# Side-chain changes in a minibinder against a PilZ domain-containing protein

The target was a PilZ domain-containing protein from *Novosphingopyxis*.

Target sequence: MEDRETRRAQSADSRFTRREEVRIAAEIREAGGGKTKIDVLDLSVTGFRMHSLAFINPESRVYLTMPGMAPLAAQVAWTKGDYYGCHFDNPLYPAVFDHIVSRFPSLGED

Starting binder sequence: NMSEEDRKEEIKAVVQQAYSNALFAKSLGDKKHLEFLRERLRQLEEFEKEYGDLVVPPSDYLNNEILAKMTVKEVVETFKEILKELEQ

Predicted complex (target, then binder):
Amino acid sequence: MEDRETRRAQSADSRFTRREEVRIAAEIREAGGGKTKIDVLDLSVTGFRMHSLAFINPESRVYLTMPGMAPLAAQVAWTKGDYYGCHFDNPLYPAVFDHIVSRFPSLGED
Amino acid sequence: NMSEEDRKEEIKAVVQQAYSNALFAKSLGDKKHLEFLRERLRQLEEFEKEYGDLVVPPSDYLNNEILAKMTVKEVVETFKEILKELEQ
């Protein structure tokens, strides 16, 4: 009789705070700067986490371009090694978020 | 702290994203997130006050359109039409 405890979690999720693992080869452009290839590793309606081999200035506004999409304005919220947590200036439309994660799942085999 | 050019670049990106959201919502007939769209419209209407004539470049966001150059004002008008259709 252990399945009762797990039922409560789903009712709190009406606000779209989910973070989904993805793997998206994308580009970041710093305002006034050049483009850097990066990997988006997880995504939510409010932000993303990326891996970048090049340094991204955490004080810069950045523009994320994922395949087939217009640039999305964001700001770096934190850095940890080669990983960057970023917040979108405007949250993703939830239906767009669902579409993106369905197209670019993490590889999943591991 | 931003130059006028940087401010216009930010506004263009925000307006492009909002327009693409409205087109995507229309294509799906999505009525679950109308308040999200209303909030985007309010943001665009604030930009329209000073930047109504600003031309926003086309975007291929999720295969939408292109387009003809649109001003912020024209995007706002189209957004309102889409939102009205979804509210029926």

All structures and binding outcomes described here were computed, not measured.

## 1. Mutant p.Gln17Ala/p.Ala25Pro

The double change p.Gln17Ala/p.Ala25Pro, in the binder's first helix, was predicted to be strongly deleterious. In the starting design, Gln17 had rested against target Leu72 and Ala25 against target Tyr93, but the mutant could not be placed reliably on the target. Proline may have distorted the helix, or the shorter residue 17 may have left a gap. The starting sequence remained the working design.

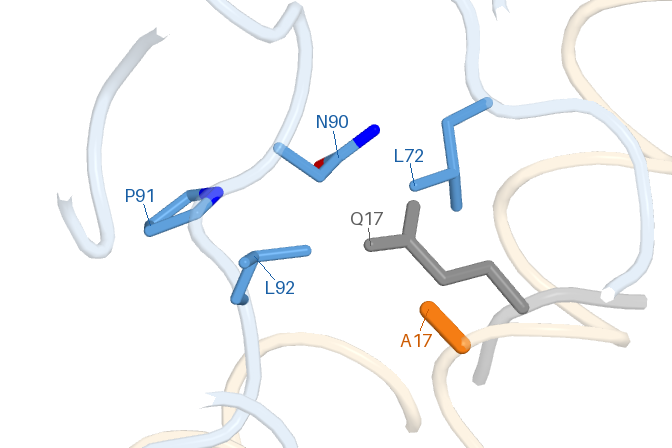
Binder change p.Gln17Ala, overlaid on the earlier pose, with the old side chain in gray, the new one in orange, and target Leu72, Asn90, Pro91 and Leu92 in blue. Each close-up shows one of several predicted models, with close polar atoms joined by dashes; only those that persist from model to model count as bonds in the text.

## 2. Mutant p.Asp30Arg

Predicted affinity decreased sharply with p.Asp30Arg, which was discarded. Asp30, in a binder loop, had formed a hydrogen bond with target Tyr93, and no dependable binding arrangement emerged with arginine. A carboxylate can accept a hydrogen bond from a tyrosine hydroxyl, a role that the longer, positively charged side chain probably could not fill.

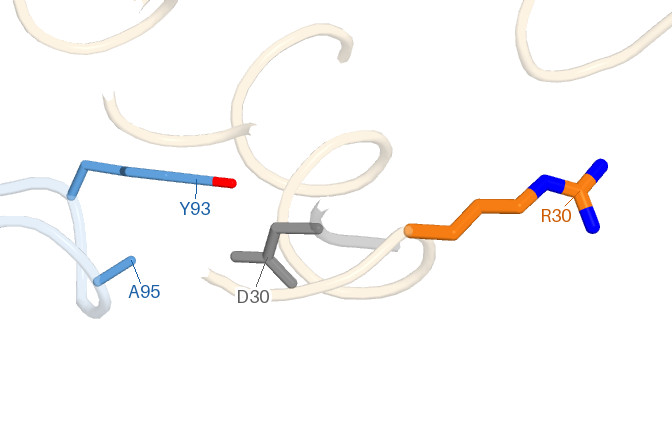
Binder change p.Asp30Arg, overlaid on the earlier pose, with target Tyr93 and Ala95.

## 3. Mutant p.Leu37Lys

The p.Leu37Lys mutant was expected to be a far weaker binder and was set aside. Leu37, in the binder's second helix, had also lain against target Tyr93, whereas the mutant's placement was uncertain. Lysine presumably introduced a charge where the aromatic ring was better served by a nonpolar neighbour.

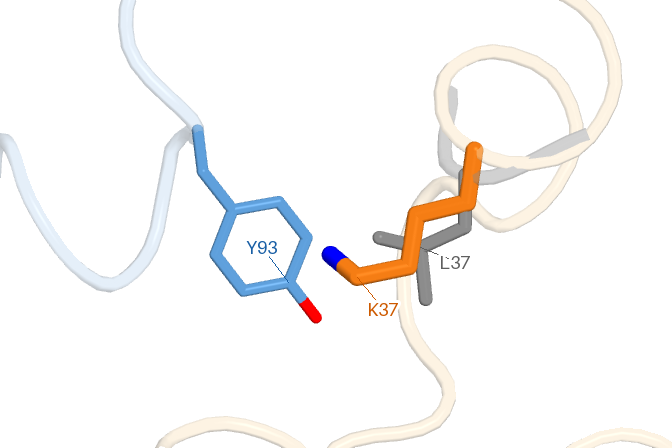
Binder change p.Leu37Lys, overlaid on the earlier pose, with target Tyr93.

## 4. Mutant p.His33Leu

In silico, p.His33Leu underperformed the working design by a wide margin and was not kept. From its binder loop, His33 had touched target Tyr93 and Pro94; leucine yielded no trustworthy model of the complex. The flat shape or polarity of the histidine ring may have mattered more here than hydrophobicity.

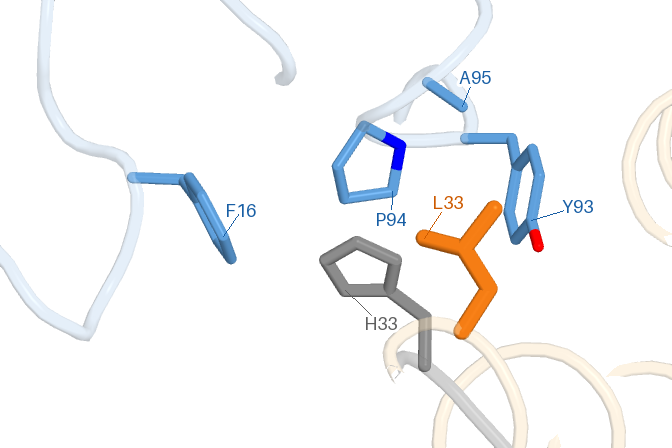
Binder change p.His33Leu, overlaid on the earlier pose, with target Phe16, Tyr93, Pro94 and Ala95.

## 5. Mutant p.Tyr61Ile

The change p.Tyr61Ile, in the binder's first strand, was predicted to be beneficial. Tyrosine had leaned on target Met69 and Val96, whereas isoleucine only grazed target Gly68. Although β-branched residues generally suit strands, the contacts did not explain the gain. Ile61 entered the working design.

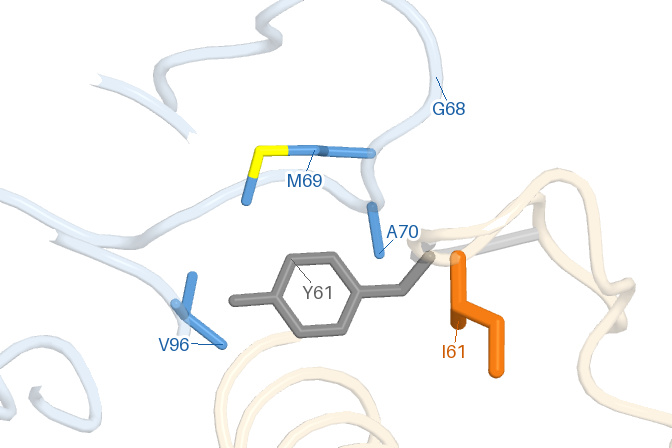
Binder change p.Tyr61Ile with target Gly68, Met69, Ala70 and Val96.

## 6. Mutant p.Gln16Phe

With p.Gln16Phe, the binder was predicted to bind much more weakly. This first-helix position kept its contact with target Ala70 and added Pro71, while binder Phe24 gained contact with target Tyr93. However, binder Gln17 lost its hydrogen bond to the target's Asn90 backbone, and binder Glu9 and Leu62 parted from target Tyr63 and Val96, respectively. The bulky ring may have shifted how the binder sat. Gln16 was retained.

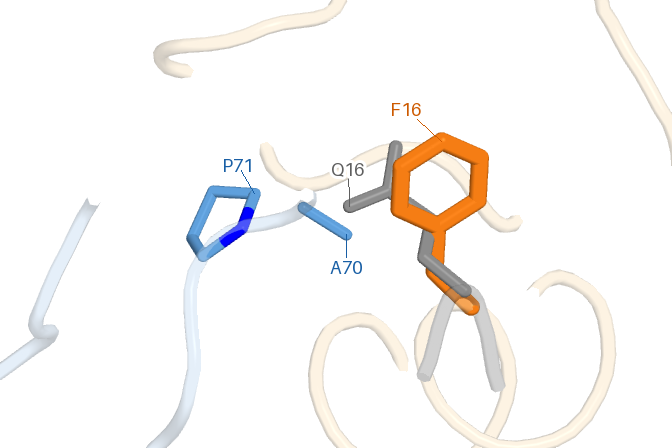
Binder change p.Gln16Phe with target Ala70 and Pro71.

## 7. Mutant p.Val14Lys

Predicted affinity increased greatly with p.Val14Lys, in the first helix. Valine had scarcely reached target Asn90, but lysine lay against target Asp89 and formed a salt bridge with it, despite the nearby positive charge of target Arg61. Binder Gln17 also gained a hydrogen bond to the target's Pro91 backbone. A long, charged side chain probably suited this polar patch better than a short, nonpolar one. Lys14 was carried forward.

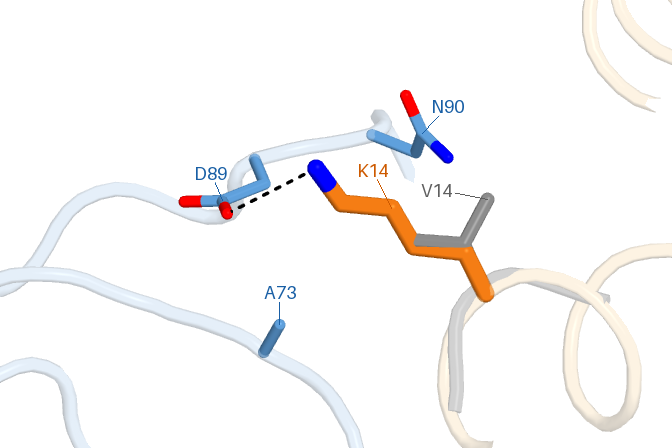
Binder change p.Val14Lys with target Ala73, Asp89 and Asn90.

## 8. Mutant p.Glu10Leu/p.Asn21Asp

The first-helix mutant p.Glu10Leu/p.Asn21Asp outperformed the working design in silico and replaced it. Leu10 preserved contact with target Arg61 and a backbone hydrogen bond to target Tyr63. It gave up glutamate's salt bridge to Arg61, but also removed a negative charge from beside target Asp89. Binder Asp21 touched target Tyr93, as asparagine had.

Elsewhere, binder Arg40 gained a hydrogen bond to the target's Pro91 backbone. Binder Lys14 moved to target Asn90, leaving both its Asp89 salt bridge and the like charge of Arg61. Relief of repulsion may have helped, but neither change was tested alone.

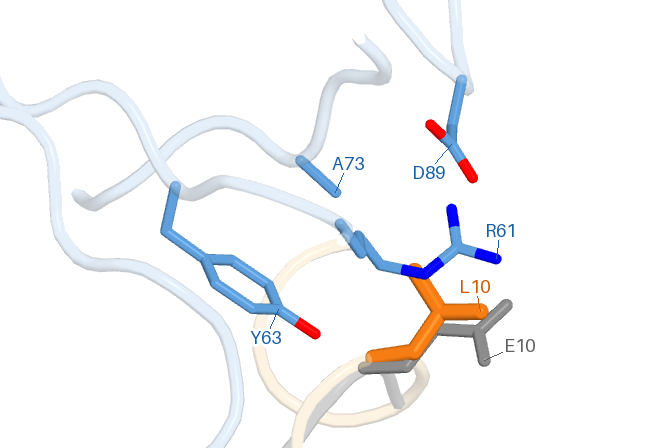
Binder change p.Glu10Leu with target Arg61, Tyr63, Ala73 and Asp89.

## 9. Mutant p.Ile61Lys

The strand change p.Ile61Lys was predicted to be neutral and was not adopted. Like isoleucine, lysine merely brushed target Gly68, which suggested that its charge could stay in solvent. Binder Ser59 lost contact with target Ala70, and binder Leu62 with target Met69 and Val96, at no evident cost.

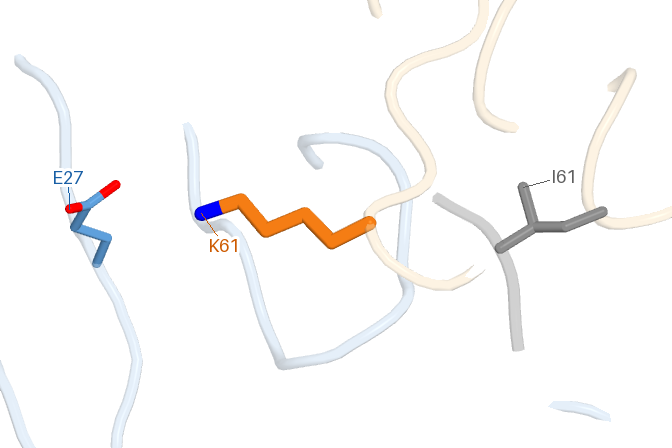
Binder change p.Ile61Lys with target Glu27, the old binder overlaid on the new pose.

## 10. Mutant p.Leu10Tyr/p.Ala25Ser

A weaker binder was expected from p.Leu10Tyr/p.Ala25Ser, so neither first-helix change was kept. Tyr10 retained leucine's interactions and also reached target Ala73 and Asp89. Ser25 stayed against target Tyr93 and added a hydrogen bond to it. These extra contacts did not account for the decline; crowding by tyrosine or the lower helix propensity of serine may have contributed.

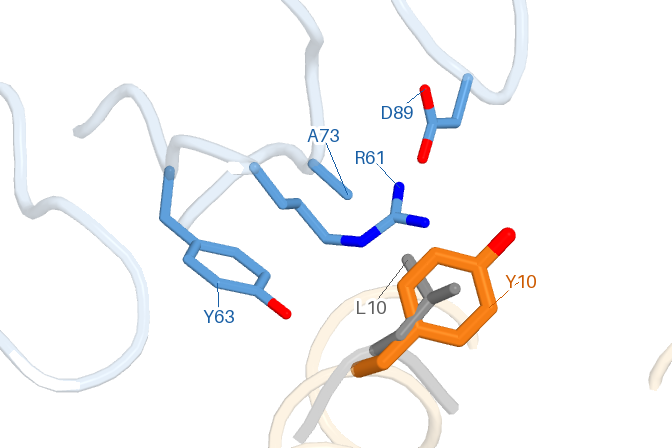
Binder change p.Leu10Tyr with target Arg61, Tyr63, Ala73 and Asp89.

## 11. Mutant p.Phe36Tyr

Predicted affinity was essentially unchanged by p.Phe36Tyr, in the second helix. Both rings lay along target Pro91, Leu92, Tyr93 and Pro94, and tyrosine added hydrogen bonds to the backbone of Pro91 and Tyr93. Binder Lys14 regained its salt bridge with target Asp89, but binder Arg40 lost its bond to target Pro91, so gains and losses may have cancelled. Phe36 stayed.

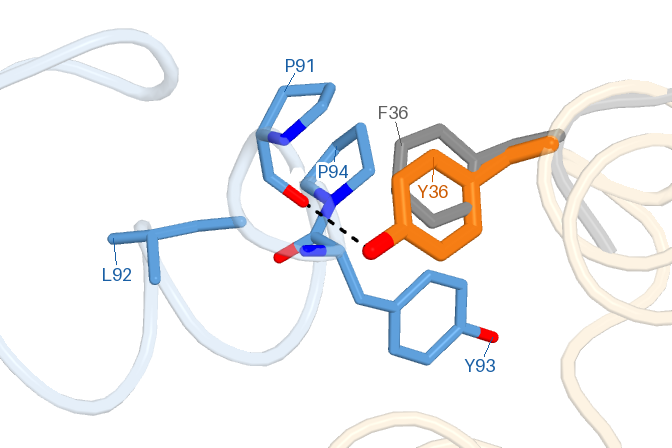
Binder change p.Phe36Tyr with target Pro91 to Pro94, the old binder overlaid on the new pose.

## 12. Mutant p.Ile61Phe

The p.Ile61Phe mutant roughly matched the working design in silico and was not taken forward. Where isoleucine had skimmed target Gly68, phenylalanine reached target Met69 and Val96. Binder Leu62 lost its own contact with Val96, so one hydrophobic residue may simply have stood in for its neighbour.

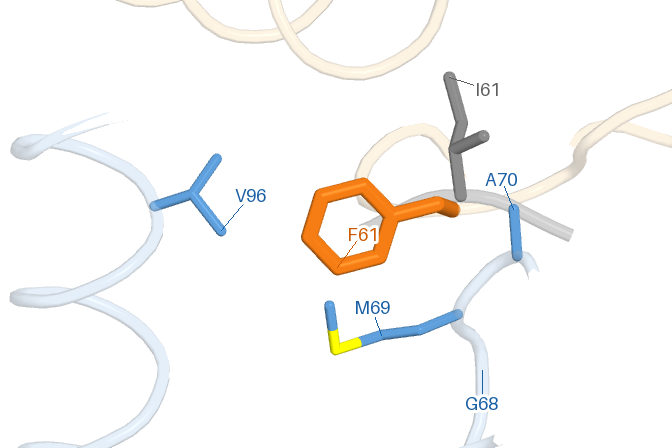
Binder change p.Ile61Phe with target Gly68, Met69, Ala70 and Val96.

## 13. Mutant p.Asp60Arg

Reversing a charge in the strand with p.Asp60Arg was predicted to be neutral. Either side chain rested on target Gly68, and binder Lys14 gained contact with target Asp89. Charge seemed to matter little beside this uncharged target residue, and Asp60 was retained.

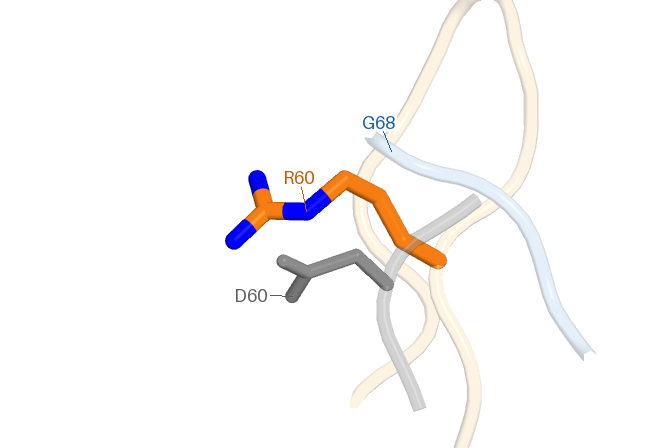
Binder change p.Asp60Arg with target Gly68.

## 14. Mutant p.Asp60Ala/p.Ile61Tyr

The p.Asp60Ala/p.Ile61Tyr mutant was expected to bind about as tightly as the working design, which stayed in place. Ala60 kept the contact with target Gly68, and residue 61 went from a glancing touch to a main-chain hydrogen bond with that glycine. Restoring tyrosine brought no clear penalty in this pair, suggesting that isoleucine's earlier advantage depended on context.

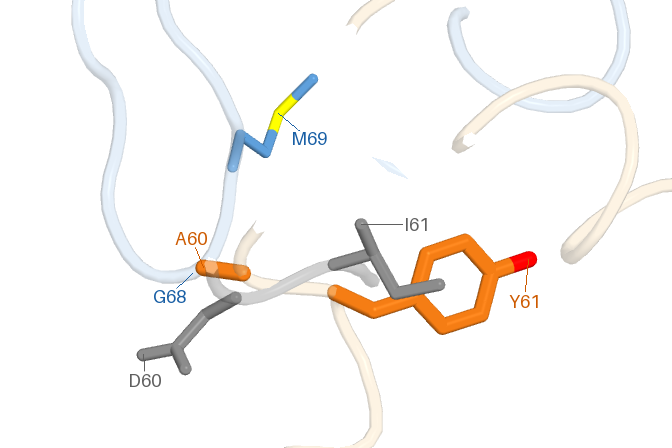
Binder changes p.Asp60Ala/p.Ile61Tyr with target Gly68 and Met69.

## 15. Mutant p.Leu62Phe

The loop change p.Leu62Phe left predicted affinity about level and was not kept. Leucine had touched target Met69, Val96 and His99; phenylalanine lost Val96 but made a main-chain hydrogen bond with target Gly68. Binder Ile61 reached target Met69, while binder Ser59 and Asp60 withdrew from target Ala70 and Gly68. This segment appeared able to trade one set of contacts for another.

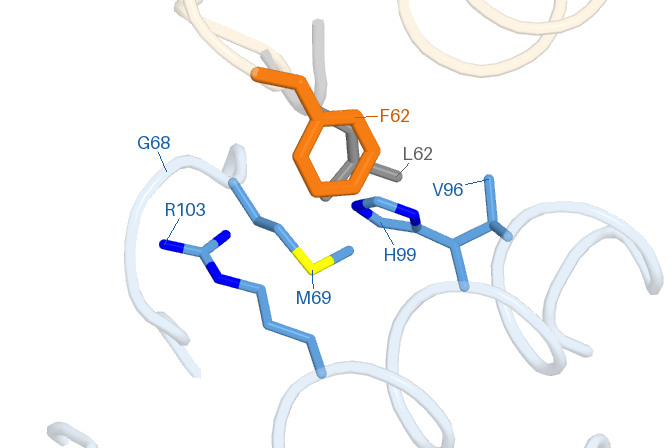
Binder change p.Leu62Phe with target Gly68, Met69, Val96, His99 and Arg103.

## 16. Mutant p.His33Arg/p.Leu37Phe

The pair p.His33Arg/p.Leu37Phe was predicted to be severely deleterious and was rejected. Both original binder residues had bordered target Tyr93, with His33 also meeting target Pro94, and the mutant found no convincing position on the target. Larger side chains may have overfilled this site, although the effects of the two could not be separated.

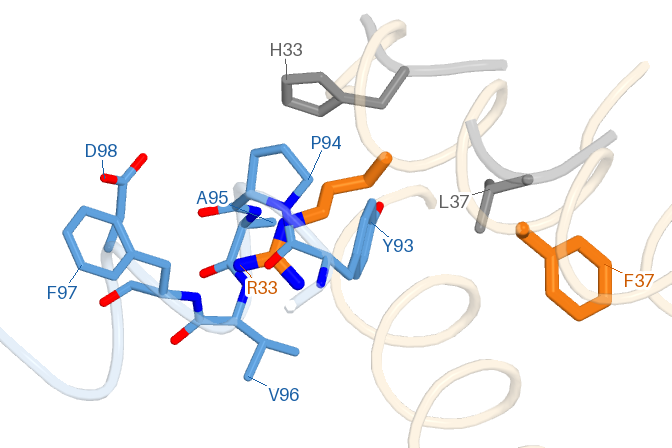
Binder changes p.His33Arg/p.Leu37Phe, overlaid on the earlier pose, with target Tyr93 to Asp98.

## 17. Mutant p.Glu9Leu

In silico, p.Glu9Leu performed much like the working design and was not adopted. Leucine maintained this first-helix position's contact with target Tyr63, so the negative charge appeared dispensable. Binder Ser59, Asp60 and Leu62 lost contact with target Ala70, Gly68 and Val96, respectively.

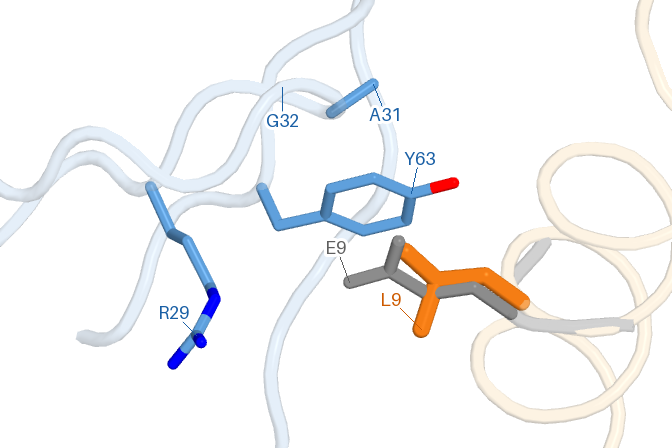
Binder change p.Glu9Leu with target Arg29, Ala31, Gly32 and Tyr63.

## The final design and the target's preferences

The best design was mutant 8, which carried p.Glu10Leu/p.Val14Lys/p.Asn21Asp/p.Tyr61Ile and was predicted to bind far more tightly than the starting design.

Final binder sequence: NMSEEDRKELIKAKVQQAYSDALFAKSLGDKKHLEFLRERLRQLEEFEKEYGDLVVPPSDILNNEILAKMTVKEVVETFKEILKELEQ

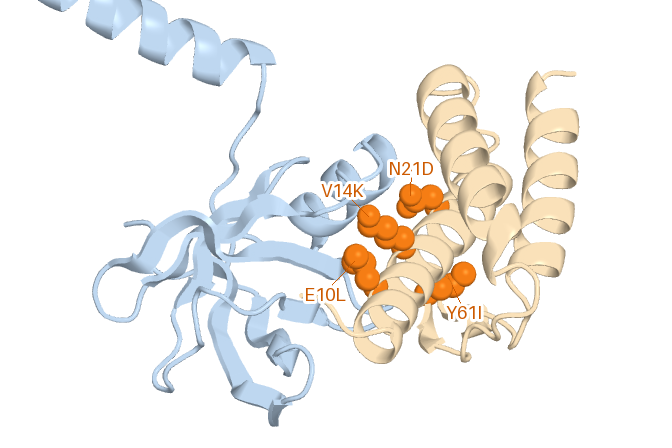
The final complex, with the target in pale blue, the binder in pale orange and side chains that differ from the start as orange spheres.

The predictions favored preserving the binder residues around target Tyr93: a hydrogen-bond acceptor at Asp30, the ring of His33 and a nonpolar Leu37. Alongside them lay a small Ala25 and an aromatic residue 36, where phenylalanine and tyrosine served about equally. Binder Gln17 and Arg40 bonded to the target backbone at Asn90 or Pro91, and binder Phe24 covered target Ala95, Val96 and His99, although none of the three was changed alone.

Near target Arg61, Asp89 and Asn90, the predictions favored lysine over valine at binder position 14, even though its salt bridge did not persist, and Leu10 together with Asp21. Binder positions 9 and 60 to 62 were tolerant, with Ile61 helping in the starting background. The predictions disfavored an aromatic ring at position 16, the pairs Ala17/Pro25 and Tyr10/Ser25, and every mutant that altered binder Asp30, His33 or Leu37.